Student: An aspartate sits beside a patch of leucines on the largely acidic helices of this target, the diversity-generating retroelement protein Avd from Synergistales. The target sequence is: MAPLLLQDKLRRLSAYQRGTLLQFPRTERHSLCQDIRLTTRNLQRLVSRCKKRYYKKTTLEDLDIELDLLRELVSESFESKLINVHKYEVWSRYINEIGKMIGGWIRSTKNSG

The starting design, an 82-residue minibinder, is: MSKKEKIEKLIRKILVLFLRNKAEELDKNSPEYKMYMAAVEDLESGGSSLIEEIVKEVENSDDPAQRNAIRLARKLLERLKQ

Predicted complex (target, then binder):
Amino acid sequence: MAPLLLQDKLRRLSAYQRGTLLQFPRTERHSLCQDIRLTTRNLQRLVSRCKKRYYKKTTLEDLDIELDLLRELVSESFESKLINVHKYEVWSRYINEIGKMIGGWIRSTKNSG
Amino acid sequence: MSKKEKIEKLIRKILVLFLRNKAEELDKNSPEYKMYMAAVEDLESGGSSLIEEIVKEVENSDDPAQRNAIRLARKLLERLKQ
Repeated sequence: MAPLLLQDKLRRLSAYQRGTLLQFPRTERHSLCQDIRLTTRNLQRLVSRCKKRYYKKTTLEDLDIELDLLRELVSESFESKLINVHKYEVWSRYINEIGKMIGGWIRSTKNSG
Repeated sequence: MSKKEKIEKLIRKILVLFLRNKAEELDKNSPEYKMYMAAVEDLESGGSSLIEEIVKEVENSDDPAQRNAIRLARKLLERLKQ
């Protein structure tokens, strides 16, 4: 259940990002845009690892770290004036919702016994 | 907390997780296990002397996600120094 909800939210984030990244100037294509795409691909890969029956619990911590990296890239995009405050808030909301799901998942693995 | 401090904290998290994963592969009585866990304790206590050495190990790891995470965190930190 939790992995399916997280995967769905990540797909929605990816769709939002595709539209937003098209608006970045061409000079950012090999820097911020590429970094955001690679980070999102890593998030997707890490979620797929967590769907495995015997996944490592440290994979959830890797996922949390990767999301924090995405958050910093979005912050950088806003500070560089590549996105307006509305896009920053919408993008951050996706990231925060995913962060809550990851945090809940981490807590549930600690409470299993 | 400043943006610089956030990124430095993230770098430490990456390093600690790398070291714990390495330690999990080892016999708890081995000198290598003890070395990795001592480094974890140093980083968690705020120590900085081992950071660059451990960063180099992460950059050469077999895990592309770990390599990318540390490279990106360092890139973000470097941009703040300009």

How do they meet?

Tutor: Binder helix 4 lies against that aspartate, target Asp35, and nearby Leu73, while binder helix 1 runs along the target from Thr58 to Glu79. All structures and binding outcomes here are computed, not measured. Each candidate mutates the baseline, meaning the best binder so far.

Student: Is binding better after asparagine 21 to aspartate and glutamate 24 to glycine, or not?

Tutor: Not better; it's predicted to be about unchanged, so the baseline stays. Aspartate keeps the hydrogen bond to target Thr58 but stops packing against it. Glycine gives up only a faint touch on target Lys56, and binder Lys6 gains a salt bridge to target Glu72.

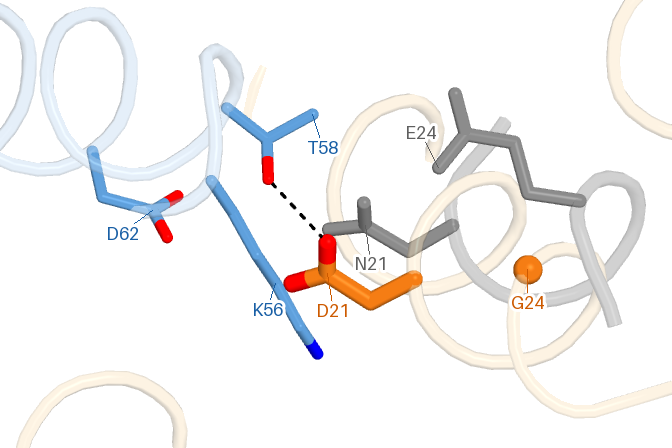
Asparagine 21 to aspartate and glutamate 24 to glycine, old side chains gray and new orange, with target Lys56, Thr58 and Asp62 in blue. The close-ups each come from a single predicted structure, whose polar contacts are dashed; a bond that most other predictions lack is treated as absent in the text.

Student: Gain, loss or no change from leucine 10 to proline with lysine 75 to arginine?

Tutor: A large predicted loss, with no reliable placement of the binder. In the baseline, the leucine rests on target Asp68 and the lysine pairs with target Asp35. Proline probably disrupts helix 1, though neither mutation is tested alone.

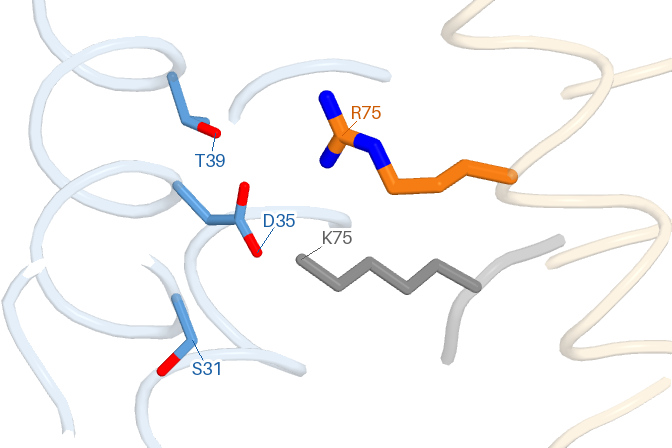
Lysine 75 to arginine, overlaid near target Ser31, Asp35 and Thr39.

Student: Can I order isoleucine 14 to aspartate with alanine 69 to phenylalanine without worrying about losing binding?

Tutor: No, predicted binding drops sharply, and no convincing complex forms. The isoleucine lies against target Ile65, while the alanine grazes target Glu66 and Leu69. Either a charge against a hydrophobic surface or a ring in a small space could be responsible.

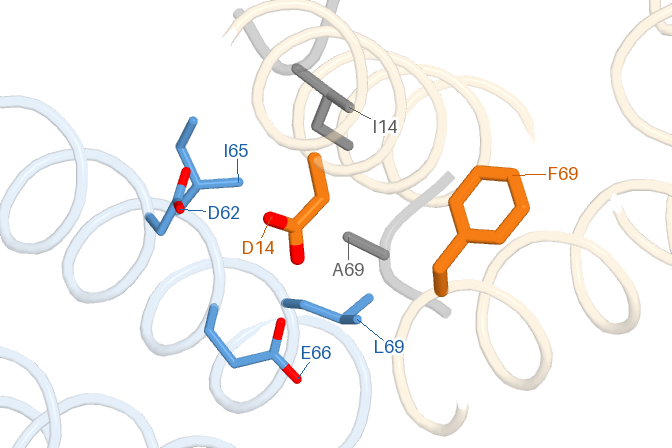
Isoleucine 14 to aspartate and alanine 69 to phenylalanine, with target Ile65, Glu66 and Leu69.

Student: Would the leucine 72 to isoleucine candidate bind weaker than the baseline, or stronger?

Tutor: Much stronger, by prediction, and it becomes the baseline. Isoleucine keeps leucine's contacts with target Asp35 and Leu73 and adds Leu69. Branching nearer the backbone seems to fit this hydrophobic patch better. Binder Lys6 and Leu76 also settle against target Glu72, and binder Lys75 hydrogen-bonds to the backbone of target His30, although binder Lys3 loses its bridge to target Glu79.

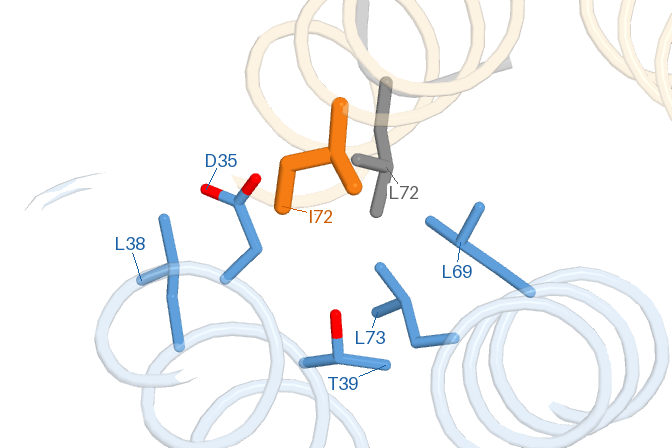
Leucine 72 to isoleucine, with target Asp35, Leu69 and Leu73.

Student: Is binding better after lysine 3 to arginine, lysine 22 to arginine and glutamine 66 to lysine?

Tutor: Better, yes, in the prediction, and all three carry forward. Position 66 goes from brushing target Asp62 to forming a salt bridge with it. Arg3 keeps the bridge to target Glu76 and trades contacts with target Ser75 for packing on Glu76 and Glu79. Position 22 stays off the interface. Binder Asp63 loses both a bridge to target Arg49 and an unfavorable approach to target Asp62. No single mutation can take the credit.

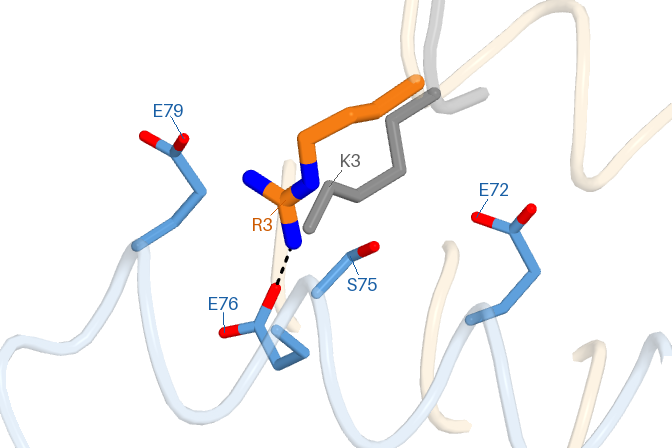
Lysine 3 to arginine, with target Ser75, Glu76 and Glu79.

Student: Gain, loss or no change from alanine 23 to methionine?

Tutor: No real change is predicted, so alanine stays. Neither side chain holds a contact with the target, and a hydrogen bond gained between binder Asn21 and target Thr58 brings no evident benefit.

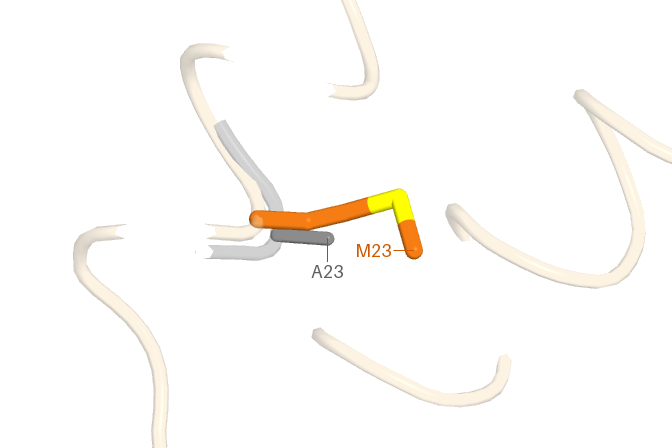
Alanine 23 to methionine, with no target residue close enough to draw.

Student: Can I order methionine 35 to arginine without risking binding?

Tutor: No, expect a steep drop, with no dependable docking. This methionine is in binder helix 2 and has no lasting target contact, so the contacts don't explain the result. It may support the binder's own fold.

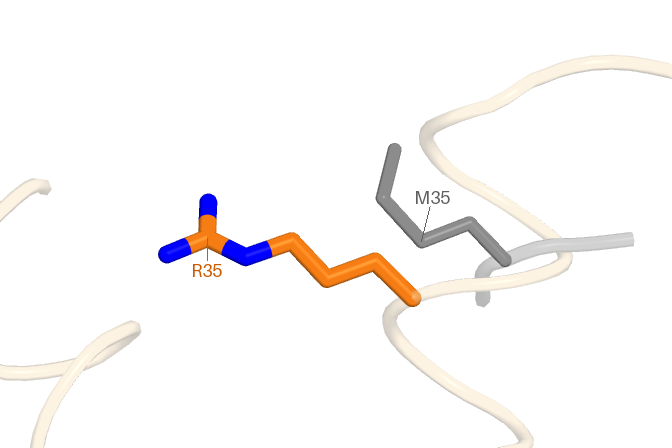
Methionine 35 to arginine, overlaid, with no target residue in drawing range.

Student: Would isoleucine 72 to lysine with alanine 73 to proline bind weaker or stronger?

Tutor: Far weaker, the prediction says, and in a different orientation. Position 72 leaves target Asp35, Leu69 and Leu73 to pair with target Asp64 and Asp68 and lean on Ile65. Position 73 loses its light touch on target Leu69. Lysine plausibly suits the leucine patch poorly, and proline may distort helix 4.

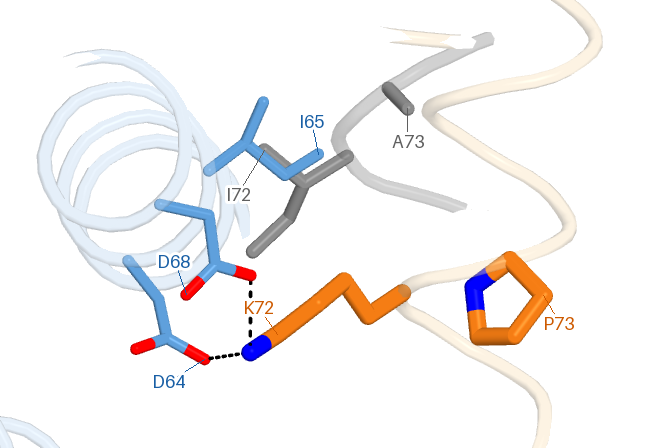
Isoleucine 72 to lysine and alanine 73 to proline, overlaid near target Asp64, Ile65 and Asp68.

Student: Is binding better after isoleucine 72 to valine, leucine 76 to glutamate and arginine 79 to glutamine, or not?

Tutor: Not. It's predicted to be far worse. Valine keeps isoleucine's partners, but the new glutamate puts a negative charge near target Glu76, where leucine packs in the baseline. Glutamine gives up arginine's salt bridges to target Glu28 and Glu76. Making this end of helix 4 more negative probably hurts against an acidic surface.

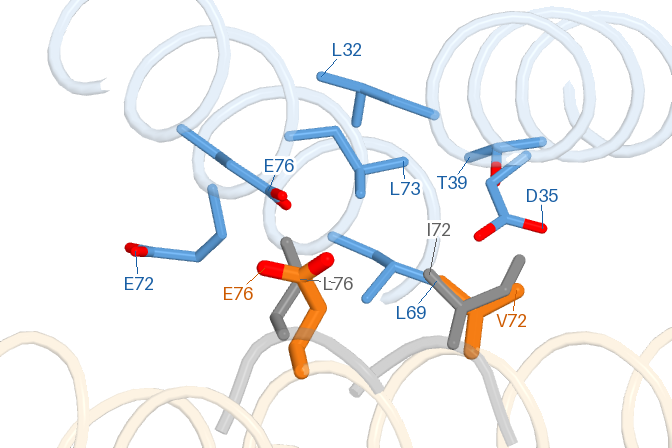
Isoleucine 72 to valine and leucine 76 to glutamate, with target Leu69, Leu73 and Glu76.

Student: Gain, loss or no change from leucine 17 to lysine with serine 49 to alanine?

Tutor: A predicted gain, and both join the baseline. Like leucine, lysine lies along target Glu61 and Ile65, but its charged tip adds a salt bridge to target Asp62 and a hydrogen bond to Thr58. Loop position 49 makes no steady contact either way, though an indirect contribution remains possible.

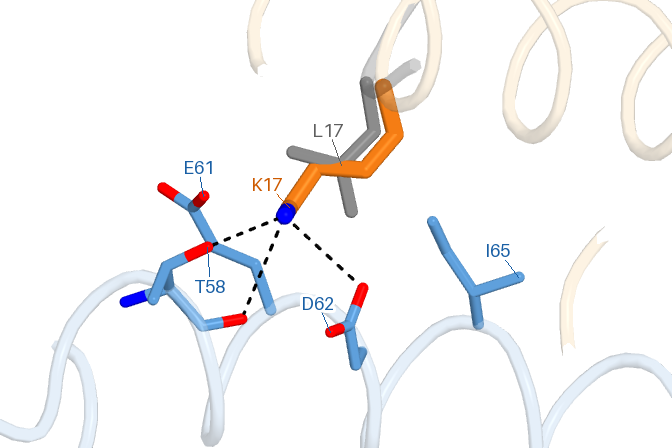
Leucine 17 to lysine, with target Thr58, Glu61, Asp62 and Ile65.

Student: Can I safely order isoleucine 72 to tyrosine?

Tutor: No, modelled binding falls a long way, leaving no trustworthy arrangement. Isoleucine fits among target Asp35, Leu69 and Leu73, and tyrosine's ring is probably too bulky for that space.

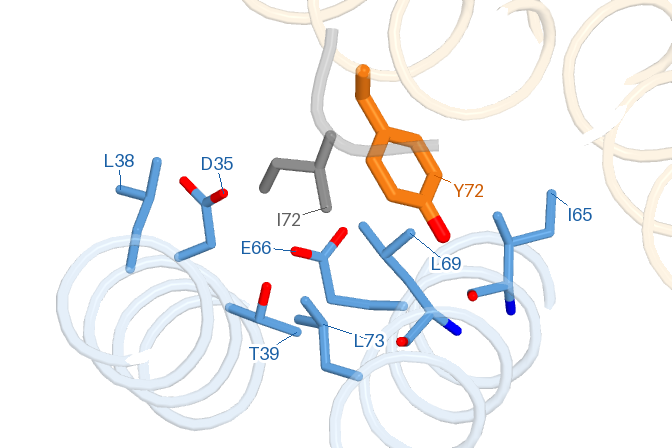
Isoleucine 72 to tyrosine, overlaid near target Asp35, Leu69 and Leu73.

Student: Would the arginine 71 to lysine candidate bind weaker or stronger?

Tutor: Much weaker, as computed. Arginine forms a salt bridge with target Asp35, whereas lysine finds no steady partner and the binder shifts. Both are positive, so arginine's longer reach and forked hydrogen-bonding tip seem to matter.

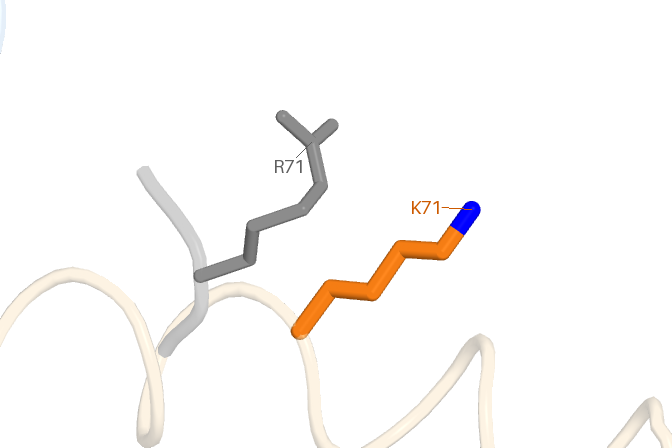
Arginine 71 to lysine, overlaid, with no target residue drawn.

Student: Is binding better after isoleucine 14 to valine, lysine 17 to leucine and leucine 76 to phenylalanine?

Tutor: No, the prediction is far worse. Position 14 still only skims target Ile65, and position 17 loses its polar links to target Thr58 and Asp62. Phenylalanine keeps leucine's partners, but nearby binder Arg79 loses its bridge to target Glu28 and its packing on target Leu32 and Glu76. The ring may displace that arginine, though the effects can't be separated.

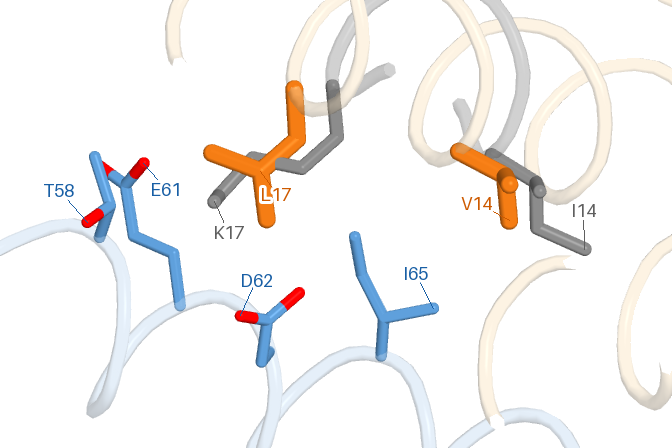
Lysine 17 to leucine and isoleucine 14 to valine, with target Thr58, Asp62 and Ile65.

Student: Gain, loss or no change from lysine 17 to isoleucine?

Tutor: Essentially no predicted change, so lysine stays. Isoleucine keeps the packing on target Glu61 and Ile65 without the salt bridge or hydrogen bond. Binder Ile14 regains packing on target Ile65 and binder Arg3 bridges to target Glu79, perhaps compensating. A charge at position 17 therefore looks optional.

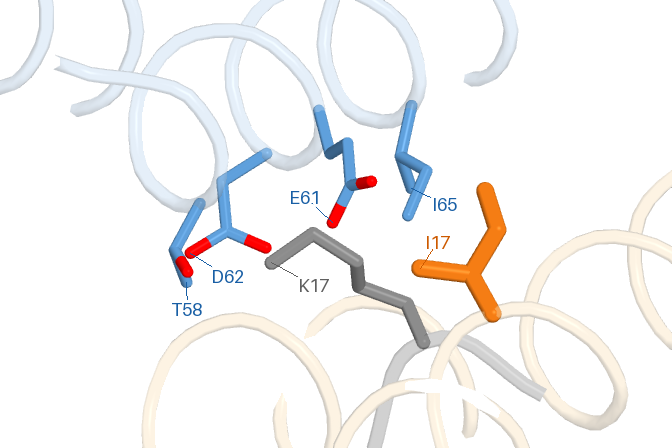
Lysine 17 to isoleucine, with target Glu61, Asp62 and Ile65.

Student: Can I order isoleucine 72 to lysine, lysine 75 to glutamate and leucine 76 to phenylalanine without losing binding?

Tutor: No, a severe drop is expected, and the binder finds no clear position. Judging from the baseline, lysine brings charge into the leucine patch, glutamate turns attraction to target Asp35 into repulsion, and phenylalanine adds bulk over target Leu73. Any of these could contribute.

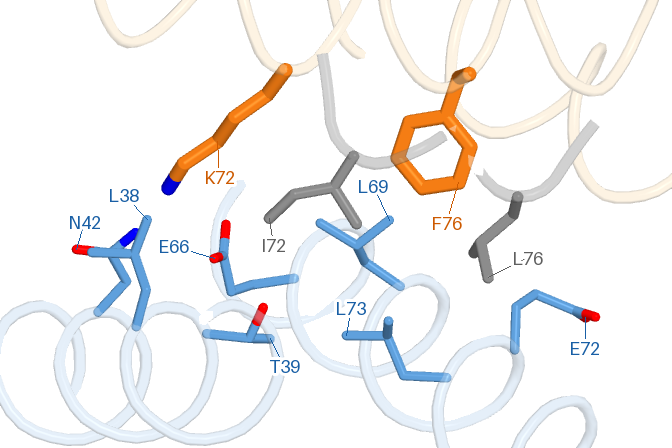
Isoleucine 72 to lysine and leucine 76 to phenylalanine, overlaid near target Leu38, Leu69 and Leu73.

Student: Would isoleucine 7 to arginine, alanine 65 to glutamine and asparagine 68 to leucine bind weaker or stronger?

Tutor: Far weaker in the model, which docks the binder differently. Position 7 exchanges packing on target Glu72 for a bridge to Glu79. Position 68 moves from target Leu38 to Arg45, which position 65 no longer brushes. A new salt bridge apparently doesn't make up for the original fit.

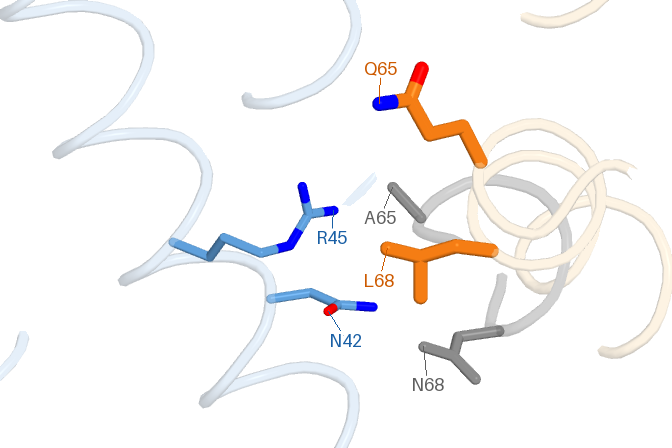
Asparagine 68 to leucine and alanine 65 to glutamine, overlaid near target Asn42 and Arg45.

Student: Is binding better after leucine 76 to histidine, or not?

Tutor: Not. It's predicted to be worse. Histidine still contacts target Leu73 and Glu76, swaps target Glu72 for Leu32, and hydrogen-bonds to target Asp35 and Glu76. However, binder Arg71 loses its bridge to that aspartate, and binder Arg79 loses packing. The new bonds seem to come at the neighbors' expense.

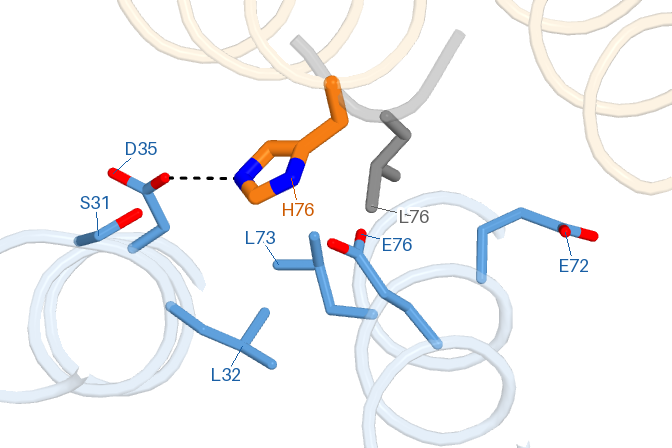
Leucine 76 to histidine, with target Leu32, Asp35, Leu73 and Glu76.

Student: Gain, loss or no change from asparagine 68 to leucine with arginine 79 to isoleucine?

Tutor: A heavy computed loss, without a credible complex. The baseline asparagine rests on target Leu38. The arginine bridges target Glu28 and Glu76, lies on Leu32 and hydrogen-bonds to Ser80. Isoleucine cannot make those polar links, a plausible cause, although position 68 may share the blame.

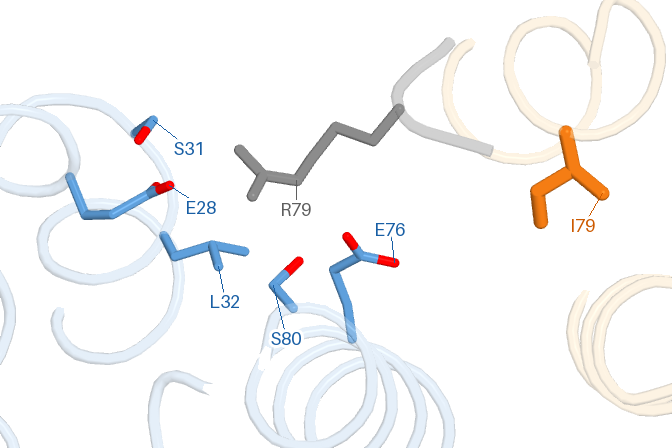
Arginine 79 to isoleucine, overlaid near target Glu28, Leu32, Glu76 and Ser80.

Student: Can I order isoleucine 7 to leucine without worry?

Tutor: No, predicted binding falls greatly. Isoleucine sits against target Glu72, which leucine hardly reaches. The binder shifts, its Arg3 losing target Glu76 and its Leu10 losing target Asp68, though other contacts form. Side-chain shape here probably helps seat helix 1.

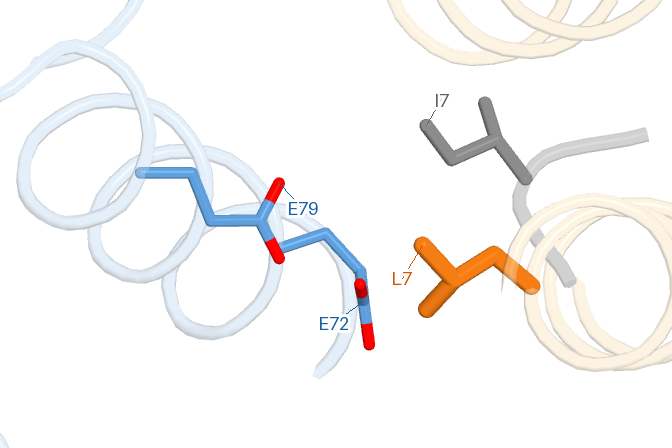
Isoleucine 7 to leucine, overlaid near target Glu72 and Glu79.

Student: Which design comes out best overall?

Tutor: The baseline carrying Arg3, Lys17, Arg22, Ala49, Lys66 and Ile72, which is predicted to bind far better than the start: MSRKEKIEKLIRKILVKFLRNRAEELDKNSPEYKMYMAAVEDLESGGSALIEEIVKEVENSDDPAKRNAIRIARKLLERLKQ

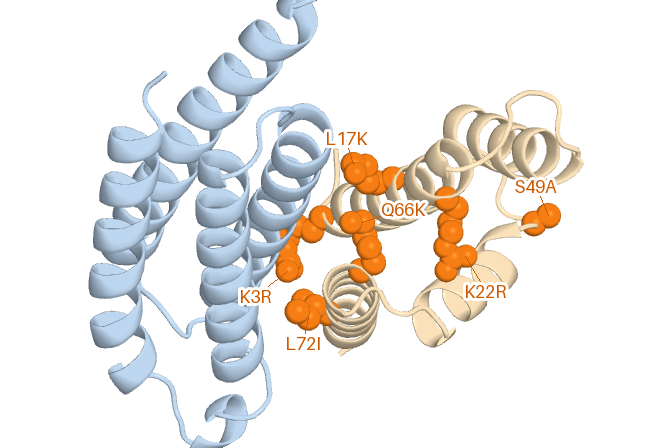
The final complex, target pale blue and binder pale orange, with side chains that differ from the start as orange spheres.

Student: So what does this target want from a binder?

Tutor: The predictions favor a closely fitted hydrophobic center bordered by positive charges. On binder helix 4, that means Ile72 against target Leu69 and Leu73, the only improvement traced to a single mutation, with Leu76 beside it. Around them, binder Arg71 and Lys75 pair with target Asp35, binder Arg79 with target Glu28 and Glu76, and binder Lys66 with target Asp62.

On binder helix 1, they favor Ile7 against target Glu72 and Leu10 against target Asp68 and Leu69, while binder Arg3 and Lys13 meet further acidic residues. Position 17 accepts lysine or isoleucine.

They argue against charge or a large ring at binder position 72, histidine at 76 and arginine at 35. Less directly, they disfavor prolines in the contact helices and acidic residues facing target Asp35 or Glu76. Even conservative swaps need care, since leucine at 7 and lysine at 71 each bring a large predicted loss.